Nanobody substitutions against pre-mRNA-splicing factor 18

The starting design is a nanobody that lays its CDR3 along a short strand of the target, pre-mRNA-splicing factor 18 from amniotes. CDR2 sits against a helix, and framework residues cover a neighbouring loop. All structures and outcomes here come from computer prediction, so real binding may differ.

Target: MDIITKFLKFLLGVWAKELNAREDYVKRSVQGKLNSATQKQTESYLRPLFRKLRKRNLPADIKESITDIIKFMLQREYVKANDAYLQMAIGNAPWPIGVTMVGIHARTGREKIFSKHVAHVLNDETQRKYIQGLKRLMTICQKHFPTDPSKCVEYNAL

Starting design: QVQLVESGGGLVQPGGSLRLSCAASGFTFSLYMMNWYRQVPGQGLEWVTSIARSGDIRYADSVKGRFTVSRDNPKSTVSLQMNSLKPEDTGVYYCMALQLGDTFIYHWGQGTQVTVSS

Predicted structure:
Amino acid sequence: MDIITKFLKFLLGVWAKELNAREDYVKRSVQGKLNSATQKQTESYLRPLFRKLRKRNLPADIKESITDIIKFMLQREYVKANDAYLQMAIGNAPWPIGVTMVGIHARTGREKIFSKHVAHVLNDETQRKYIQGLKRLMTICQKHFPTDPSKCVEYNAL
Amino acid sequence: QVQLVESGGGLVQPGGSLRLSCAASGFTFSLYMMNWYRQVPGQGLEWVTSIARSGDIRYADSVKGRFTVSRDNPKSTVSLQMNSLKPEDTGVYYCMALQLGDTFIYHWGQGTQVTVSS
Repeated sequence: MDIITKFLKFLLGVWAKELNAREDYVKRSVQGKLNSATQKQTESYLRPLFRKLRKRNLPADIKESITDIIKFMLQREYVKANDAYLQMAIGNAPWPIGVTMVGIHARTGREKIFSKHVAHVLNDETQRKYIQGLKRLMTICQKHFPTDPSKCVEYNAL
Repeated sequence: QVQLVESGGGLVQPGGSLRLSCAASGFTFSLYMMNWYRQVPGQGLEWVTSIARSGDIRYADSVKGRFTVSRDNPKSTVSLQMNSLKPEDTGVYYCMALQLGDTFIYHWGQGTQVTVSS
């Protein structure tokens, strides 16, 4: 089994175990059900990535980028993992966020990670989804394997 | 109020140098990847260089060896030293700040004109 697949499945398991250990009334709450649904959705988003790795059908540049991200997460270098993720997302096809044919139309804004406006993820919807799944697991990894605050990312920062 | 203000553009002859600066305010500068883009007349926006919050630097192939990016977190500035300038470097240069939280968070500057001609 590919090391990317092994590690991401491990993180999915850690997340599922955390969610399963909650009190029953928390799990049945609106927010508790949403958290459980998000974990299941992430499994679904990542399934095509695992298939492409098994069939050796993942583009080499994407595989290298994900490998670098995972290497940094294993070292608990979450800032560096986040930087590698950003570089993959805006990558070698830097379609800039907030831009139209007439120029920069939004000077400040927010953009969903799997948006078609993120340069490298414009290939297809399946790729946008597993790239989003990877980001979710980076958040889970840092939560469960914390380190020096200087190496951690402020994922819920504004 | 978020602001990114580029400066240092101008007219220069081929082979010359310019130093661009981008002053940031209204956000926590040290948490952002800082980027330079340029808009060449008749073409779209082209990525030039990035300097990550960790300090990792990347350059477009067309500028490697000629351009040097740097950042000064205490002063909330990013700079672009442009050497051996060519007519192809002509364009409007934009500073762009990018952060990844739950979403991509981005800020664009106003741009500064660089013109390289004999």

Residues are numbered sequentially along each chain, without an antibody numbering scheme. Every substitution is in the nanobody, and each candidate is built on and compared with the baseline, the best design so far.

Candidate 1. F104→E in CDR3 is predicted to bind more weakly. The phenylalanine rests among target L86, I97, I113 and V118 and pairs its backbone with target E111. Glutamate loses all of this and touches target W95 in a shifted pose. A charged group probably suits this hydrophobic pocket poorly.

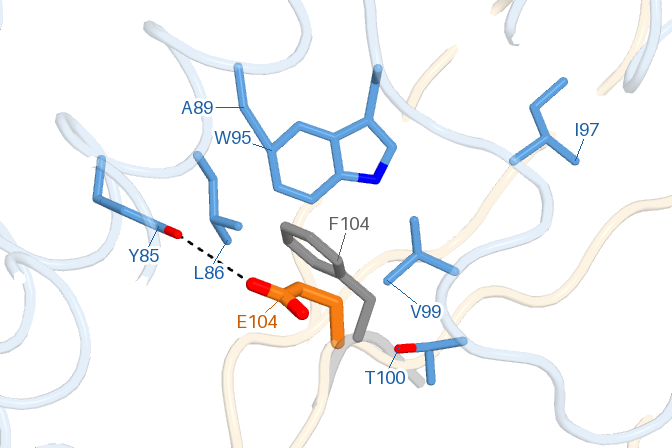
F104→E near target L86, W95 and I97, with the old side chain gray, the new one orange and the target's residues blue. Here and below, any dashes link polar atoms that lie close in one sampled model; the text counts only contacts that most of the models share.

Candidate 2. With G101→I and I105→Y, both in CDR3, predicted affinity rises. Isoleucine keeps the backbone hydrogen bond to target K135 and adds packing against target Y155, while tyrosine lies on target R110 as its predecessor does. The added nonpolar contact may help, but neither substitution is tested alone. Both enter the baseline.

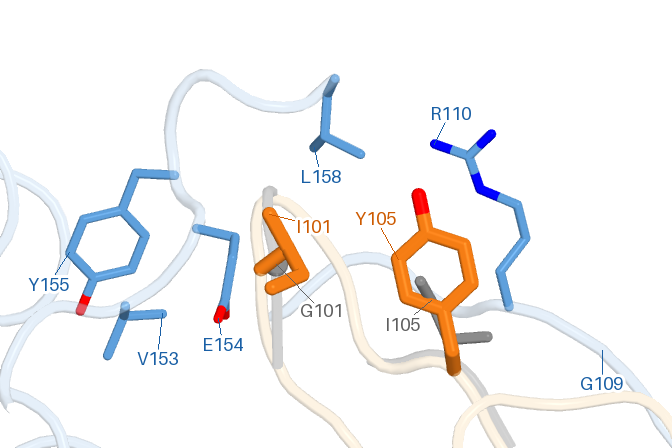
G101→I and I105→Y with target R110, E154 and Y155.

Candidate 3. A52→G in CDR2 ranks better and is carried forward. Alanine presses on target D83, which glycine hardly reaches. However, nanobody M33 now packs against that aspartate, the backbone of nanobody R53 hydrogen-bonds to it, and framework W47 bonds to the backbone of target G91. Removing the methyl group may let the loop settle closer to the helix.

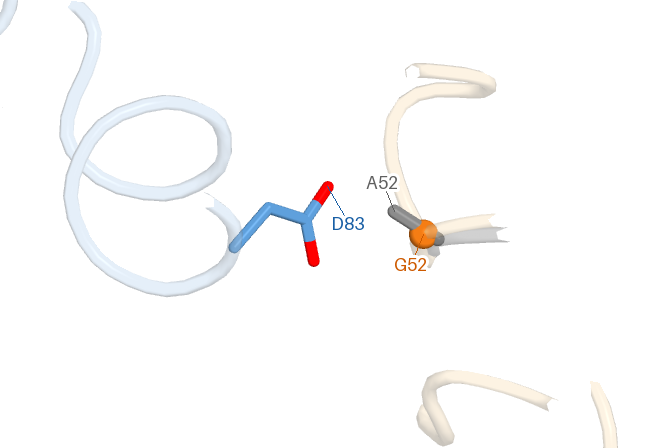
A52→G beside target D83.

Candidate 4. S54→P in CDR2 and Y106→D in CDR3 are together predicted to be highly damaging, leaving no reliable pose. In the baseline, the serine hydrogen-bonds to target D83 through both backbone and side chain, and the tyrosine lies against target I97, G98 and the nearby strand. Proline cannot donate those bonds and aspartate lacks the ring's broad surface, so either could be responsible.

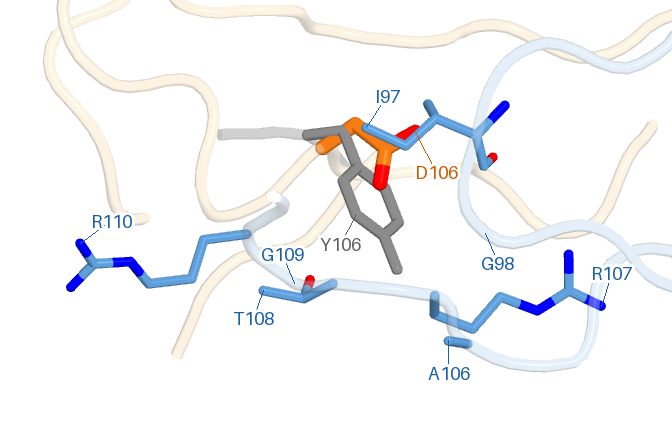
Y106→D, overlaid on the baseline pose, with target I97, G98, A106 and G109.

Candidate 5. The CDR3 pair L100→W and F104→Y ranks far worse. Tryptophan stays against target Y85, L86 and K135, but loses the leucine's contact with target I113 and its backbone bond to target N82. Tyrosine keeps the backbone pairing with target E111 but no longer reaches target I90 or V118. The larger side chains may crowd their adjoining sites, though their separate effects are unknown.

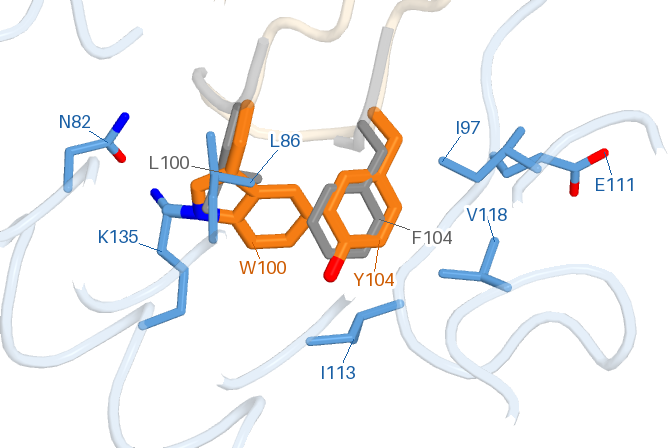
L100→W and F104→Y among target N82, L86, I113 and V118.

Candidate 6. H107→Y at the end of CDR3 lowers predicted affinity. Both rings pack on target T108, but only histidine hydrogen-bonds to it. Framework Y37 also loses contact with target P96, and W47 loses its bond to target G91. The smaller ring seems better placed to offer the threonine a polar partner.

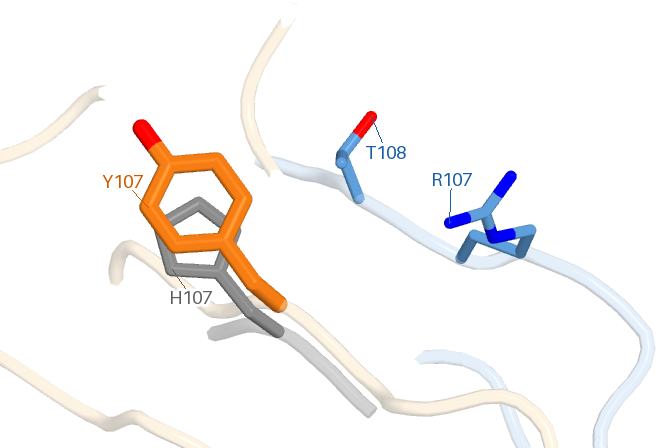
H107→Y next to target R107 and T108.

Candidate 7. With I101→G and Y105→P in CDR3, the design is predicted to bind far worse and cannot be placed with confidence. The baseline isoleucine touches target E154 and Y155, and the tyrosine covers target R110. Since the starting design accommodates glycine at 101, proline is the likelier culprit. It may distort the stretch between nanobody F104 and Y106, whose backbones pair with the target strand.

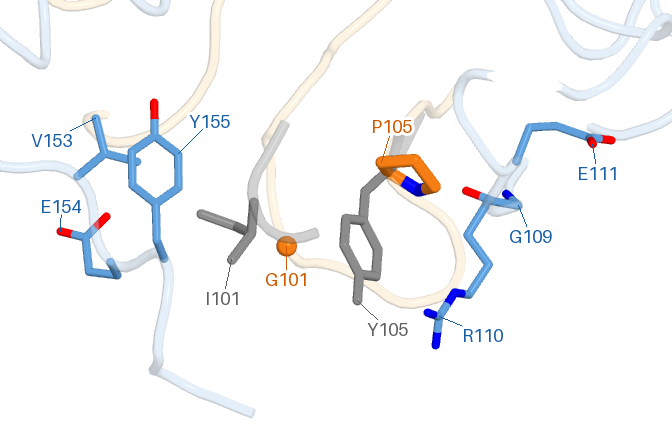
I101→G and Y105→P, overlaid on the baseline pose, with target R110, E154 and Y155.

Candidate 8. S50→V in CDR2 makes predicted affinity fall sharply, and no dependable pose emerges. The serine only grazes target Q87 and G91, so its contacts do not explain the result. A branched, nonpolar side chain may be hard to fit here.

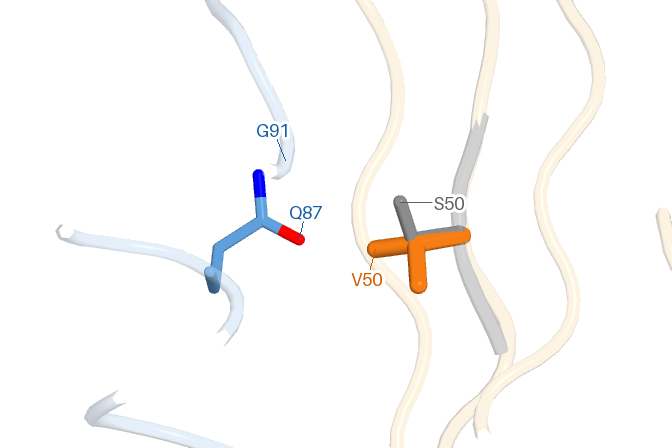
S50→V, overlaid on the baseline pose, near target Q87 and G91.

Candidate 9. F104→L with Y106→H, both in CDR3, ranks far worse, and the model cannot settle on a complex. The original rings flank target I97, with the phenylalanine also reaching target L86 and I113. Both replacements are smaller and may leave this surface underfilled, but the loss cannot be assigned to either one.

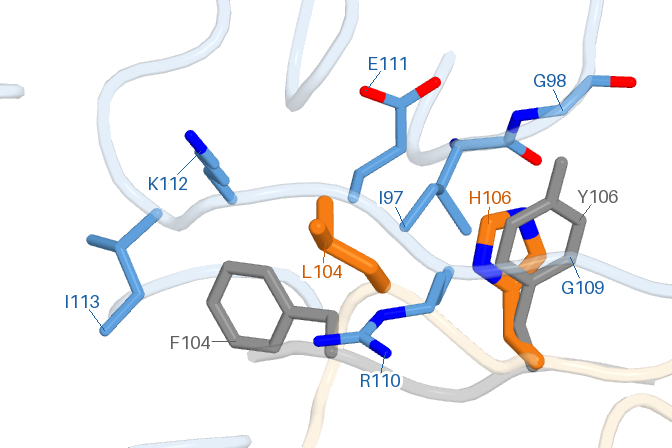
F104→L and Y106→H, overlaid on the baseline pose, with target I97, G98 and I113.

Candidate 10. S50→Y in CDR2 plus L100→Y in CDR3 is predicted to bind much more weakly, with no trustworthy pose. The serine makes little contact, whereas the leucine nestles among target Y85, L86, I113 and K135. Crowding at either site would agree with candidates 5 and 8, although this pair cannot show which matters.

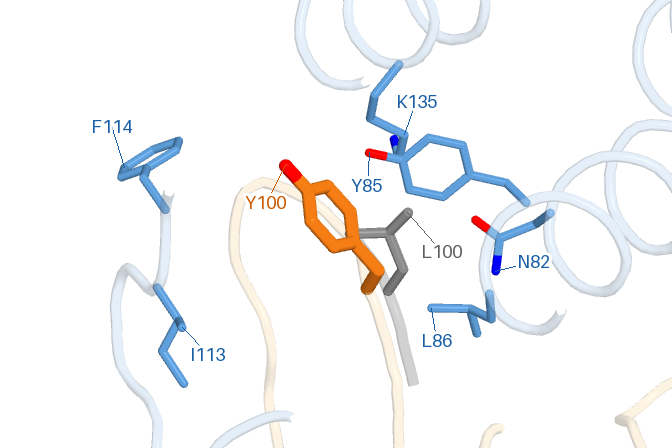
L100→Y with target Y85, L86, I113 and K135.

Candidate 11. R53→K in CDR2 is predicted to be very damaging, and the placement becomes uncertain. Arginine packs on target V79, forms a salt bridge with target E154 and bonds through its backbone to target D83. Lysine keeps the positive charge, which suggests that arginine's reach and flat, hydrogen-bonding tip also matter.

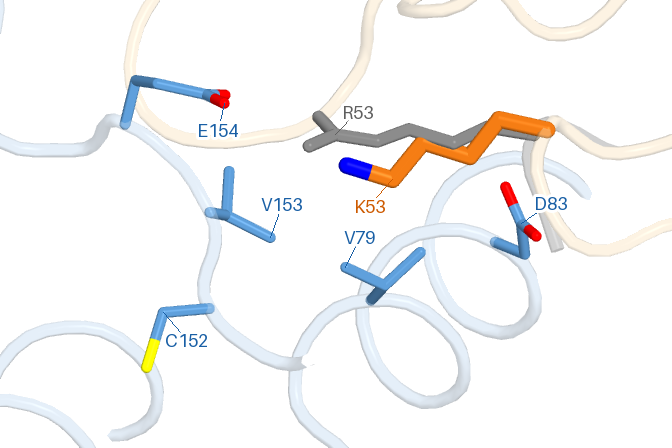
R53→K, overlaid on the baseline pose, with target V79, D83 and E154.

Candidate 12. After L98→K in CDR3, the design ranks far worse and has no convincing pose. Leucine covers target L86 and I90 on the helix. Lysine would bring a charge onto that nonpolar patch, probably at the cost of shedding water with no acidic partner to compensate.

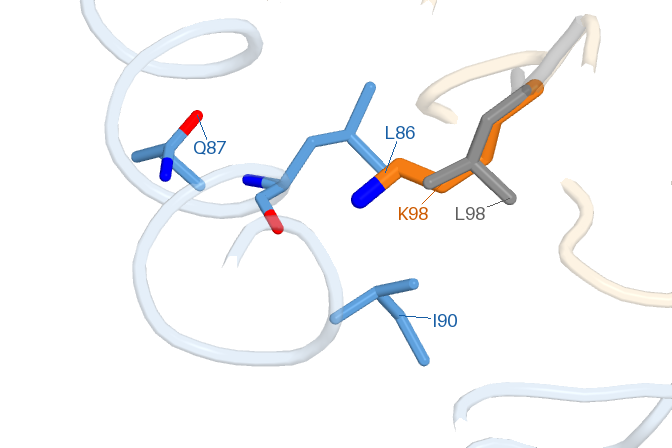
L98→K, overlaid on the baseline pose, with target L86, Q87 and I90.

Candidate 13. Predicted affinity falls steeply with D102→F in CDR3, and no reliable complex is found. The baseline aspartate forms a salt bridge with target R110. Phenylalanine can make no such polar contact, and its bulk may also disturb the turn of the loop.

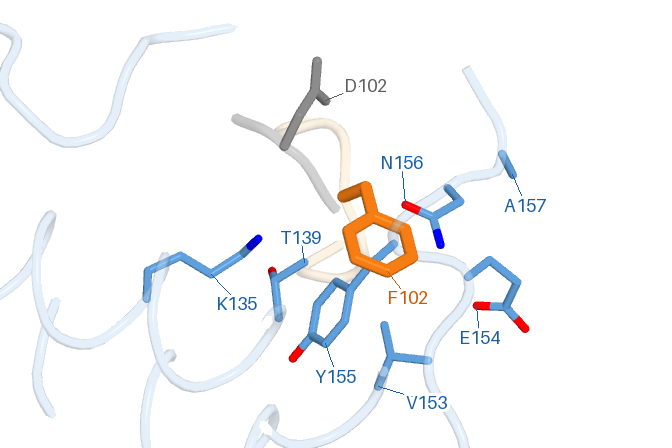
D102→F, overlaid on the baseline pose, near target K135, Y155 and N156.

Candidate 14. Y105→F in CDR3 is predicted to bind more tightly and becomes the baseline. Tyrosine touches only target R110, while phenylalanine also reaches target T108 and G109. Without the hydroxyl, the ring may lie more snugly along the strand. Nanobody Y106 loses contact with target R110, and D102 trades its salt bridge for a hydrogen bond to target N156, so that bridge appears dispensable.

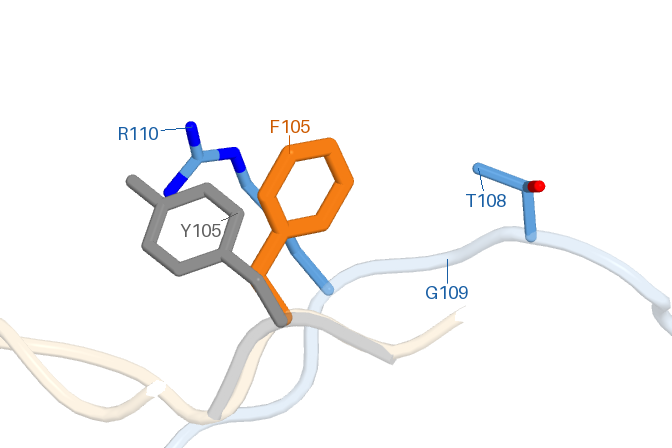
Y105→F against target T108, G109 and R110.

Candidate 15. Y106→V in CDR3 is predicted to bind far worse. Tyrosine spans target I97, G98, A106 and T108 and pairs its backbone with target G109, whereas valine merely brushes target T100. The pose shifts, and framework Y37 loses its contacts with target I90, G91 and P96. This lone substitution suggests that the large ring anchors the loop, consistent with candidates 4 and 9.

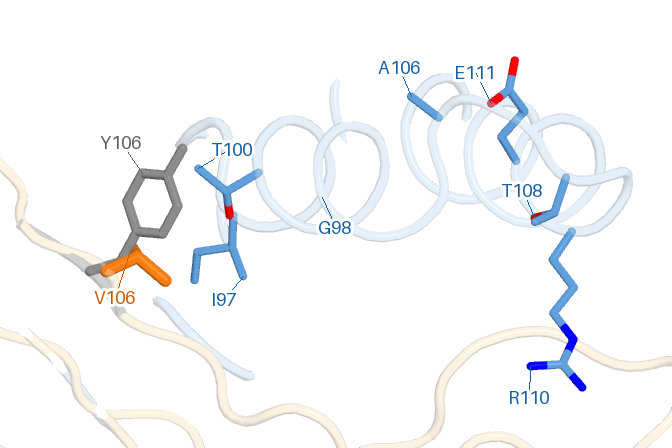
Y106→V with target I97, G98, T100 and T108.

Candidate 16. D102→E in CDR3 ranks worse. The longer side chain swaps the hydrogen bond to target N156 for a salt bridge with target K135. Meanwhile, nanobody T103 loses its bond to target R110, and F105 loses contact with target G109. The new charge pair apparently does not make up for the disturbance along the strand.

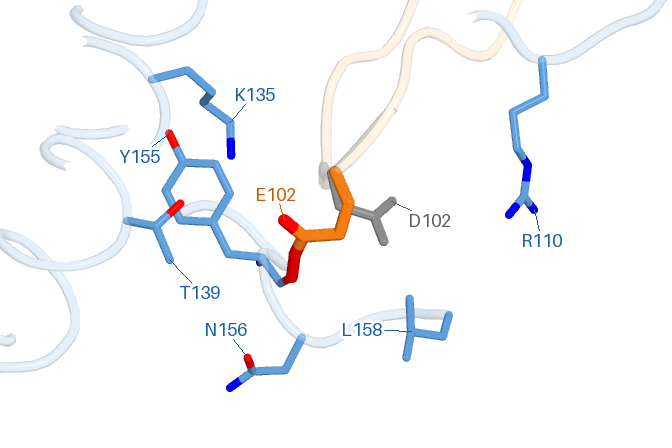
D102→E among target R110, K135 and N156.

The best design overall is candidate 14, which carries A52→G, G101→I and I105→F relative to the start. It ranks far better than the starting design, and its interface is predicted with confidence.

Final design: QVQLVESGGGLVQPGGSLRLSCAASGFTFSLYMMNWYRQVPGQGLEWVTSIGRSGDIRYADSVKGRFTVSRDNPKSTVSLQMNSLKPEDTGVYYCMALQLIDTFFYHWGQGTQVTVSS

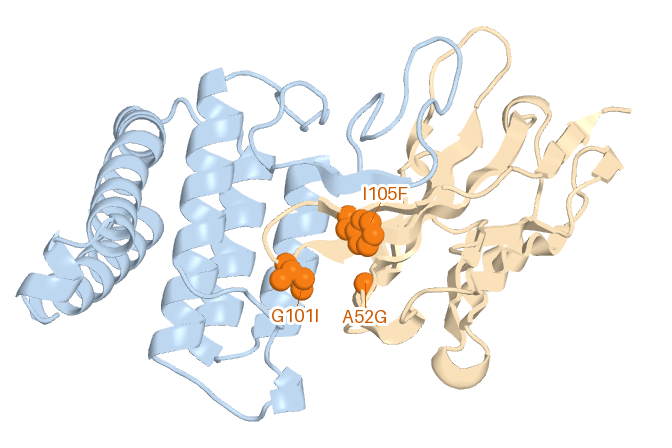
The final complex, with the target pale blue, the nanobody pale orange and side chains that differ from the start as orange spheres.

Against this target, the predictions favor a CDR3 whose backbone pairs with target G109 and E111, with nanobody F104 and Y106 filling the surface around target I97. They favor leucines at nanobody 98 and 100 against target L86, phenylalanine at 105, histidine at 107 and the shorter acid, aspartate, at 102. Isoleucine at 101 is supported only as part of a pair.

In CDR2, the predictions favor serine at 50, glycine at 52 and arginine at 53, with S54 hydrogen-bonding to target D83. Framework Y37, W47 and W108 also contact the target but are never varied. The predictions disfavor charges on the hydrophobic patch and a small side chain at 106 and, less certainly because the substitutions come in pairs, aromatics at 100 and proline at 54 or 105.